# Tuning a nanobody against a Nocardia primase/polymerase domain

The nanobody covers a surface made mostly of β-strands, where aromatic and leucine side chains lie among arginines and acidic residues. That surface belongs to a DNA primase/polymerase bifunctional N-terminal domain-containing protein from Nocardia. All structures and binding outcomes here come from a structure prediction model, with nothing measured at the bench.

Target sequence: MDVATIWTTRWSPSVWTGAMRLMIELGRQVCALDMPSGIGGTIESAARSKGWTVPVFEYRPGQWLMFATPDRPVAESERRDLRQAGVTALDTGTLELPMPGVNSPYWHRHLHSVRPVPSRSQLVTLVLSETTDSRPE

Starting nanobody: EVQLVESGGGVVQPGGSLRLSCAASGFTISSYYMAWYRQAAGIERELIASIFGEGLRIYVDSVKGRFTISRDNSENTMYLQMNSLRAEDTGLYYCARSESLDSPPRYWGQGTLVTVSS

Numbering is sequential along each chain and follows no antibody scheme. Residues belong to the nanobody unless marked as the target's, which matters because both chains have a Y59.

At the start, CDR2 pairs its backbone with the target strand carrying T94 and E96, CDR1 meets target Y59 and R60, and CDR3 reaches the helix bearing target R83. Each variant adds script-chosen mutations to the baseline, the best design so far.

## Variant 1: I58->V, L101->F

I58 in CDR2 rests on target L95, while L101 in CDR3 lies against target D34 and L90. The variant underperforms the baseline in silico. It has no reliable docked arrangement, so contacts cannot explain why, but keeping both positions hydrophobic is evidently not enough.

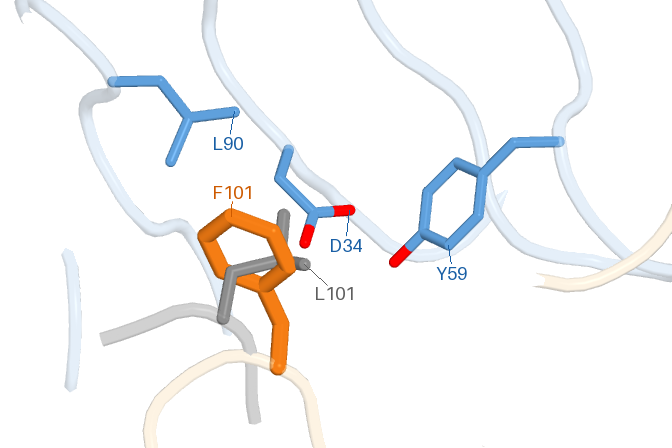
L101->F near target D34, Y59 and L90, with the old side chain gray, the new one orange and target residues blue. These views use one predicted model apiece and draw its polar contacts as dashes; the text counts only contacts that most of the models share.

## Variant 2: E54->G, R57->L

In CDR2, E54 contacts and hydrogen-bonds to target Y59 and Y106. R57 sits near target R21 and holds target E96 through both backbone pairing and a salt bridge. Predicted affinity is far lower, and the nanobody's placement becomes uncertain. Leucine cannot form the salt bridge, and glycine may loosen the loop.

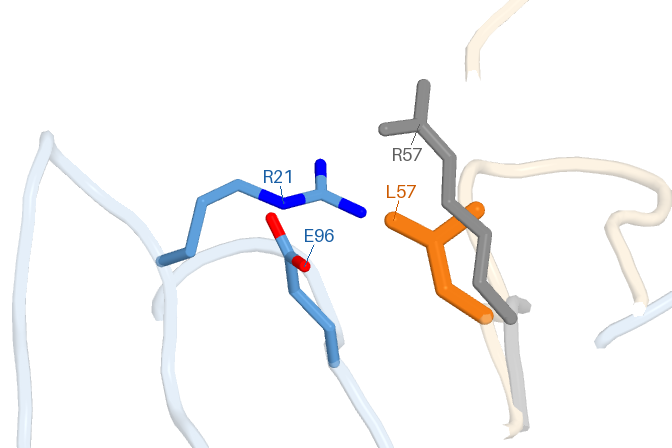
R57->L beside target R21 and E96.

## Variant 3: L101->G, D102->R

L101 covers target D34 and L90, and its CDR3 neighbor D102 touches target T88 and forms a salt bridge with target R83. These mutations are predicted to destabilize the complex severely. No dependable structure emerges, though lost packing and a positive charge facing target R83 are plausible causes.

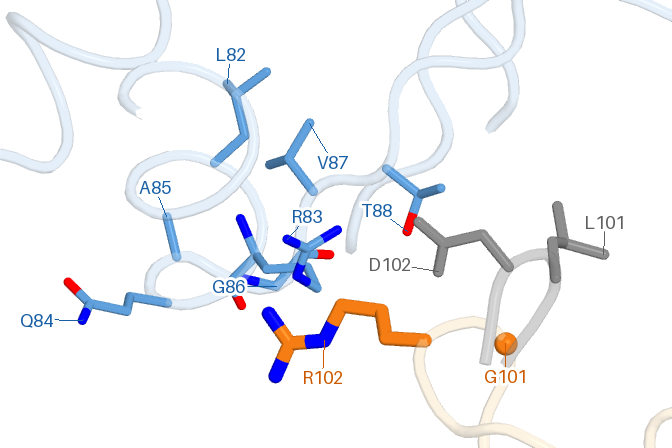
D102->R and L101->G laid onto the baseline pose, near target R83 and T88.

## Variant 4: Y33->W, R57->I

Y33 in CDR1 hydrogen-bonds to target Y59 and leans on target Y59 and R60, while R57 pairs with target E96. This combination comes out behind in the prediction, with its binding mode unresolved. It gives up the tyrosine hydroxyl and the arginine charge, and either could matter.

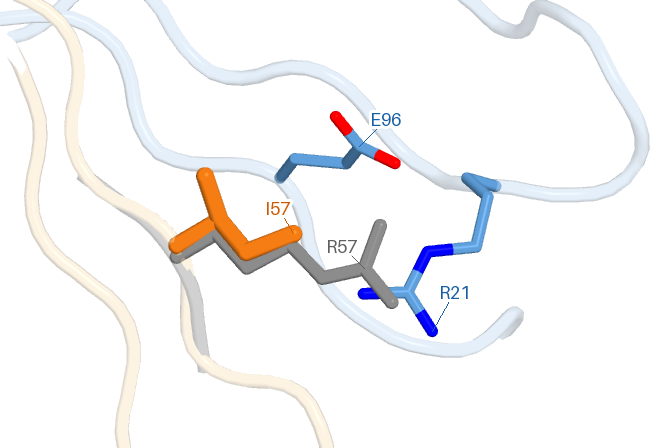
R57->I with target R21 and E96.

## Variant 5: Y33->I, R57->P, D102->G

Every CDR changes here, at residues whose partners include target Y59, E96 and R83, respectively. The set is computed to be strongly unfavorable. The model cannot place it with confidence, but proline lacks the backbone NH used in strand pairing, and the charges that matched target E96 and R83 are gone.

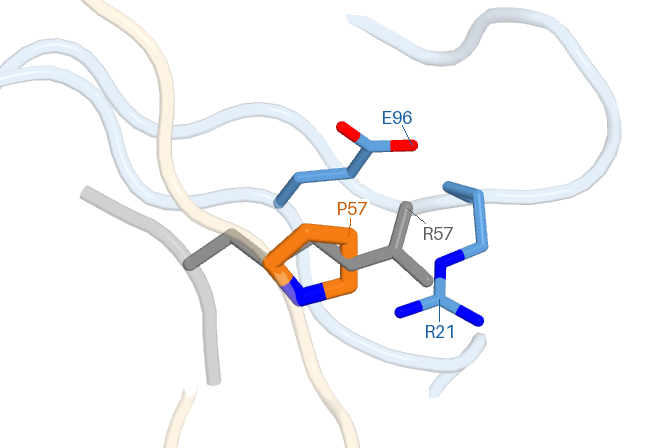
R57->P next to target R21 and E96.

## Variant 6: L56->H, L101->I

L56 in CDR2 nestles among target Y59, L65, L95 and L97, and L101 meets target D34 and L90. The variant falls far behind in the prediction and yields no trustworthy geometry. Polar histidine probably suits that hydrophobic patch poorly, although the branching of I101 could contribute.

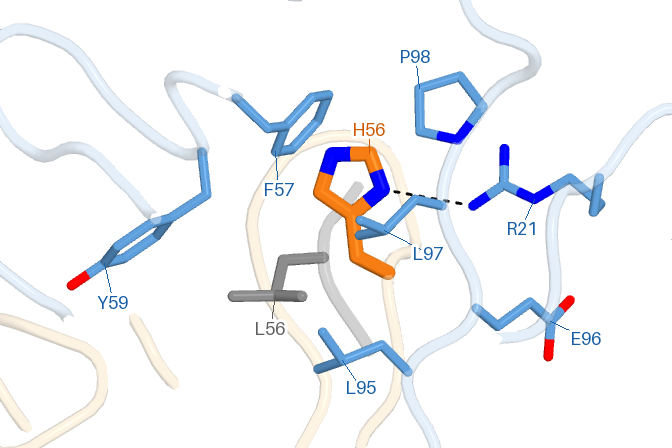
L56->H among target F57, Y59, L95 and L97.

## Variant 7: G55->A, S100->R

G55 in CDR2 hydrogen-bonds to target R21 through its backbone, while S100 in CDR3 has no consistent partner. Predicted affinity is far higher, and this becomes the baseline.

A55 keeps the backbone bond and adds packing against target F57, P98 and Y106. R100 hydrogen-bonds to the backbone of target R83 despite their like charges, and S103 gains a bond to that same residue. Meanwhile, E54 largely withdraws from target Y59 and Y106. The methyl group may fill a small hollow while arginine steadies CDR3, but their contributions cannot be separated.

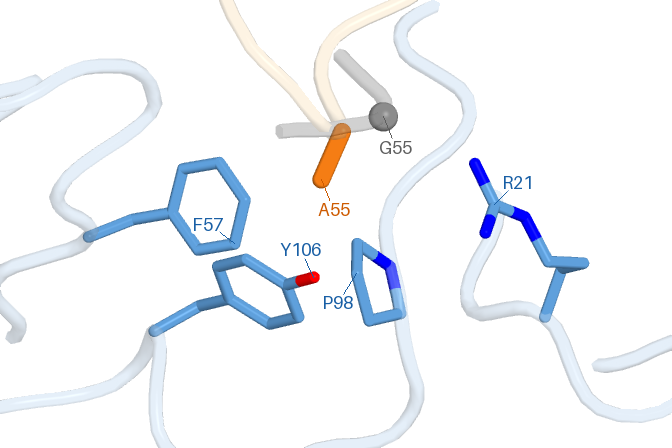
G55->A with target R21, F57, P98 and Y106.

## Variant 8: S31->E, L101->N, D102->T

The backbone of S31 in CDR1 bonds to target R60, L101 contacts target D34 and L90, and D102 engages target R83 and T88. Together the mutations are computed to be unfavorable.

E31 retains the backbone bond, but N101 only grazes the surface and T102 keeps just target T88. S103 also releases target R83. Lost leucine packing and the missing salt bridge are likely costs.

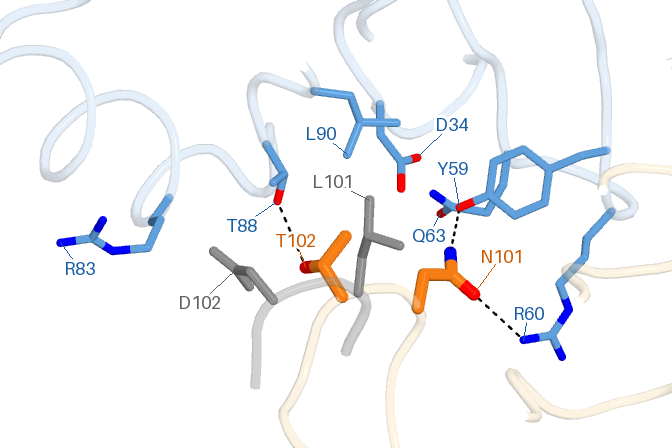
L101->N and D102->T near target D34, R83, T88 and L90.

## Variant 9: R57->I, L101->N

R57 supplies the salt bridge to target E96, and L101 lies on target D34 and L90. In silico, the variant underperforms by a wide margin. Its interface is too uncertain to read, but it plausibly suffers from losing a charge pair and a nonpolar contact together.

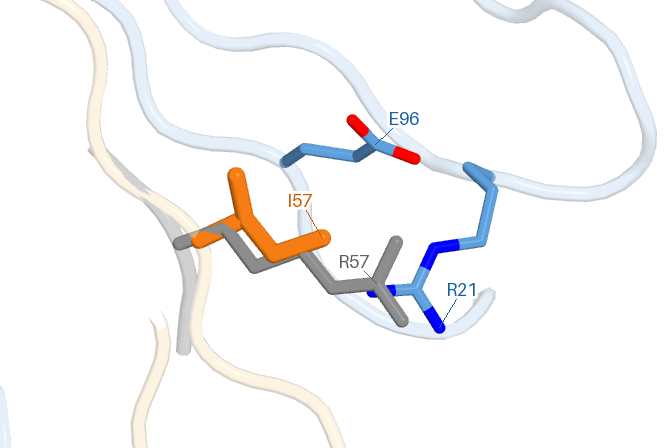
R57->I alongside target R21 and E96.

## Variant 10: Y33->W, Y59->F

Y33 hydrogen-bonds to target Y59. The nanobody's own Y59, in CDR2, bonds to target E96 and pairs its backbone with target T94. Predicted affinity is lower.

Both new rings still pack and the backbone pairing survives, but the bonds to target Y59 and E96 disappear, as does that between S103 and target R83. The missing hydroxyls are a reasonable explanation, though neither is tested alone.

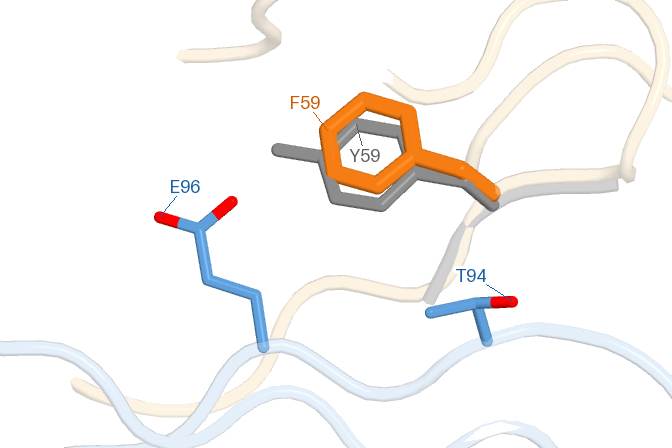
Nanobody Y59->F beside target T94 and E96.

## Variant 11: E54->W, R57->Q

E54 now only brushes target Y59 and Y106, whereas R57 remains paired with target E96. The pair of mutations is predicted to destabilize the complex greatly, leaving no well-defined pose. Neutral glutamine cannot replace a salt bridge, and tryptophan may crowd the loop.

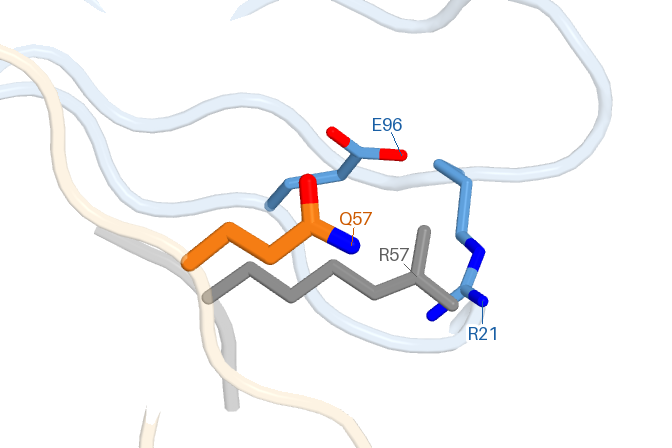
R57->Q near target R21 and E96.

## Variant 12: G53->E, R100->F

G53 in CDR2 skims target Y59, and R100 bonds to the backbone of target R83. The prediction puts this variant behind the baseline.

E53 finds no lasting partner, and F100 hardly reaches target R60. E54 gains a backbone bond to target R21, A55 trades target P98 for target Y59, and S103 loses target R83. Weaker CDR3 anchoring or a shifted CDR2 could be responsible.

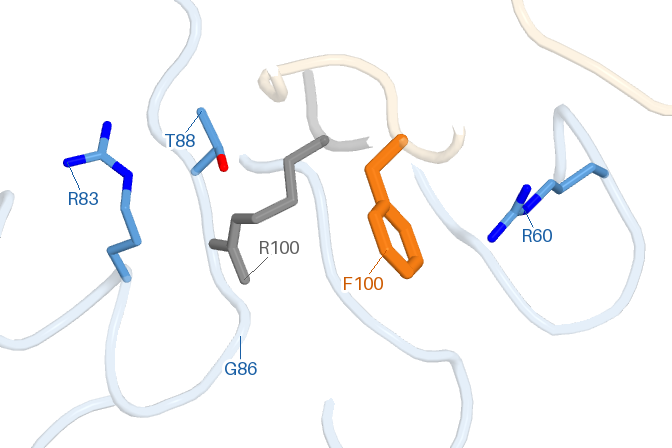
R100->F with target R60, R83, G86 and T88.

## Variant 13: F52->V, R57->P

F52 in CDR2 presses against target Y59, while R57 pairs with target E96. Computed affinity drops sharply, and the model settles on no clear orientation. As in variant 5, proline would be expected to disrupt both strand pairing and the salt bridge.

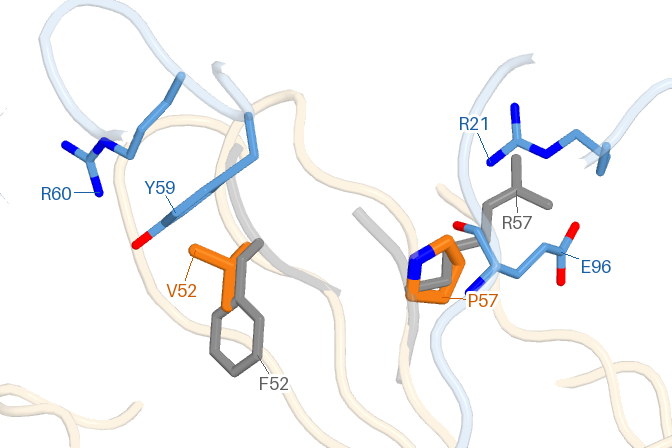
R57->P and F52->V laid onto the baseline pose, with target R21, Y59, R60 and E96.

## Variant 14: G53->M, A55->L, S103->R

G53 lies at the edge of target Y59, A55 fits against target F57, P98 and Y106, and S103 bonds to target R83. The result is computed to be highly unfavorable.

Neither M53 nor R103 holds a contact. L55 reaches target Y59 and Y106 but leaves target F57 and P98, and nanobody Y59 loses target E96. Leucine may be too large for the alanine's niche, displacing the neighboring strand.

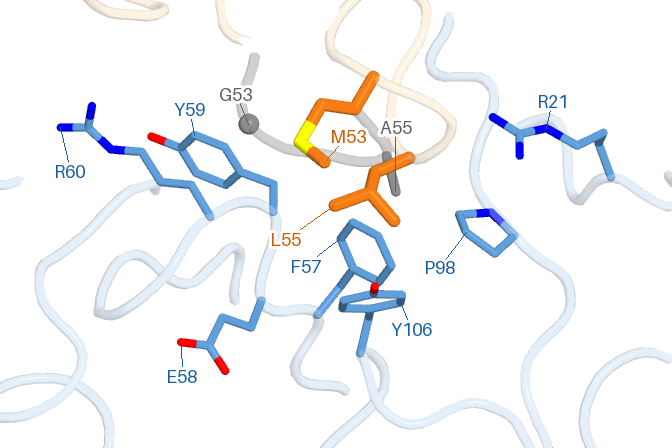
A55->L and G53->M near target F57, Y59, P98 and Y106.

## Variant 15: Y32->M, G53->E, L56->E

Y32 in CDR1 and G53 make only glancing contact with target R60 and Y59, respectively, while L56 occupies the target's leucine-rich patch. This variant underperforms heavily in silico. There is no credible pose to inspect, but the cost of burying a carboxylate at position 56 is the leading suspect.

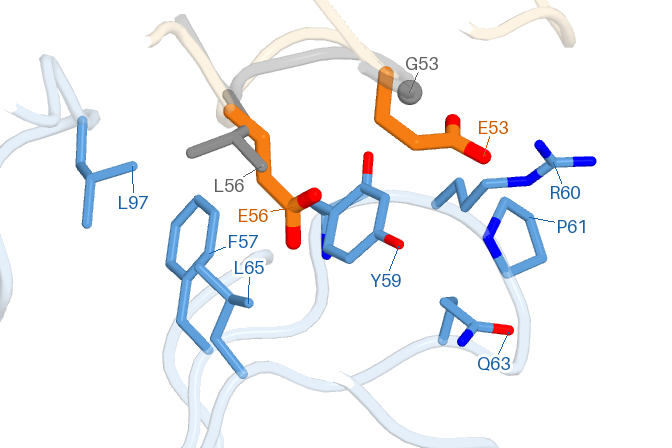
L56->E and G53->E laid onto the baseline pose, near target F57, Y59, L65 and L97.

## Variant 16: Y33->I, F52->V

Both aromatic rings rest on target Y59, to which Y33 also hydrogen-bonds. The variant comes out ahead in the prediction and becomes the baseline, retaining A55 and R100.

V52 still contacts target Y59, I33 only grazes target R60, and L101 moves from target D34 and L90 onto target Y59. Smaller side chains may let CDR3 close around that tyrosine. Each mutation appeared earlier alongside R57->P, which points toward proline as a cause of those losses.

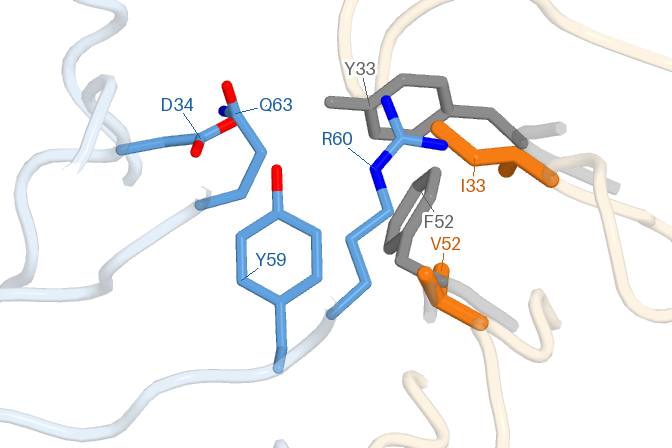
Y33->I and F52->V with target D34, Y59, R60 and Q63.

## Variant 17: S31->W, A55->V, L56->V

S31 lightly touches target R60, A55 meets target F57, P98 and Y106, and L56 contacts target Y59, L95 and L97. Predicted affinity is much lower.

W31 stays peripheral and V55 keeps alanine's partners. V56 touches target F57 and L97 but loses target Y59 and L95, suggesting that valine is too short. A new salt bridge from R100 to target D34 does not rescue the design.

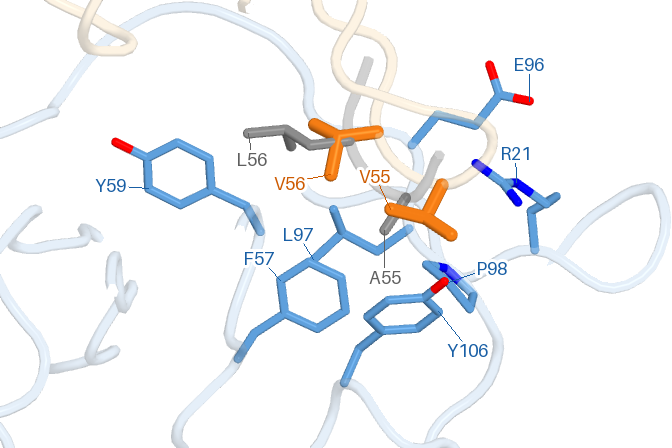
A55->V and L56->V among target F57, Y59, L97, P98 and Y106.

## Variant 18: I29->L, S31->D, R106->D

I29 in CDR1 and R106 in CDR3 have no persistent target contacts, and S31 sits just within reach of target R60. These mutations are predicted to stabilize the complex and are kept.

D31 makes a backbone hydrogen bond to target R60, while L29 and D106 remain off the interface. Negative charge near that arginine may help, but the contacts explain little of the gain.

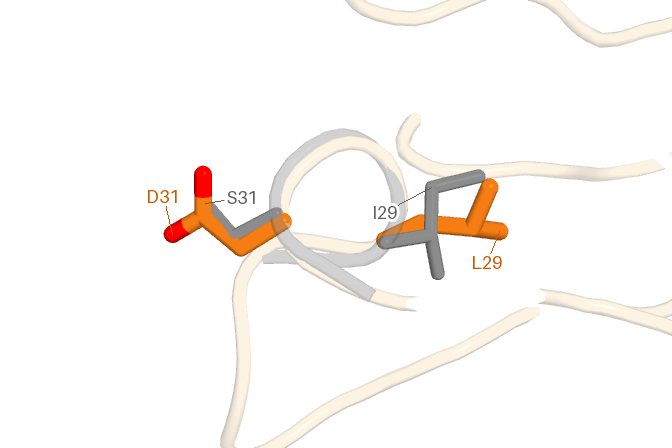
S31->D and I29->L, with no target residue close enough to draw.

## What this target wants from a binder

Variant 18 is the best design overall, far ahead of the start in the prediction. It carries I29->L, S31->D, Y33->I, F52->V, G55->A, S100->R and R106->D, and its interface is modelled with confidence.

Final nanobody: EVQLVESGGGVVQPGGSLRLSCAASGFTLSDYIMAWYRQAAGIERELIASIVGEALRIYVDSVKGRFTISRDNSENTMYLQMNSLRAEDTGLYYCARSERLDSPPDYWGQGTLVTVSS

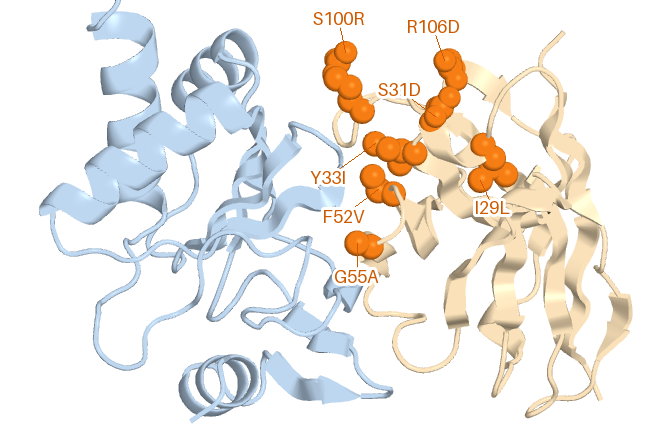
The final complex, with the target pale blue, the nanobody pale orange and side chains that differ from the start as orange spheres.

Because mutations always came in groups, preferences at single positions are inferences. The predictions favor an interface built on CDR2, with small alanine at 55 against target F57, P98 and Y106, and leucine at 56 in the hydrophobic patch. R57 and Y59 pair with the target's backbone and offer a positive charge and a hydroxyl to target E96. I58 covers target L95, and framework K64 forms a salt bridge with target E25.

Around target Y59, the predictions favor compact aliphatic residues at 33 and 52 together with leucine at 101. The backbones of D31 and E99 hold target R60. Arginine at 100 and aspartate at 102 look worth keeping, although neither retains a steady contact with target R83 in the final model, where D102 bonds to target T88.

The predictions disfavor every variant that replaces R57, L56 or L101, or enlarges A55. Above all, they argue against proline in the paired strand and polar or shortened side chains at position 56.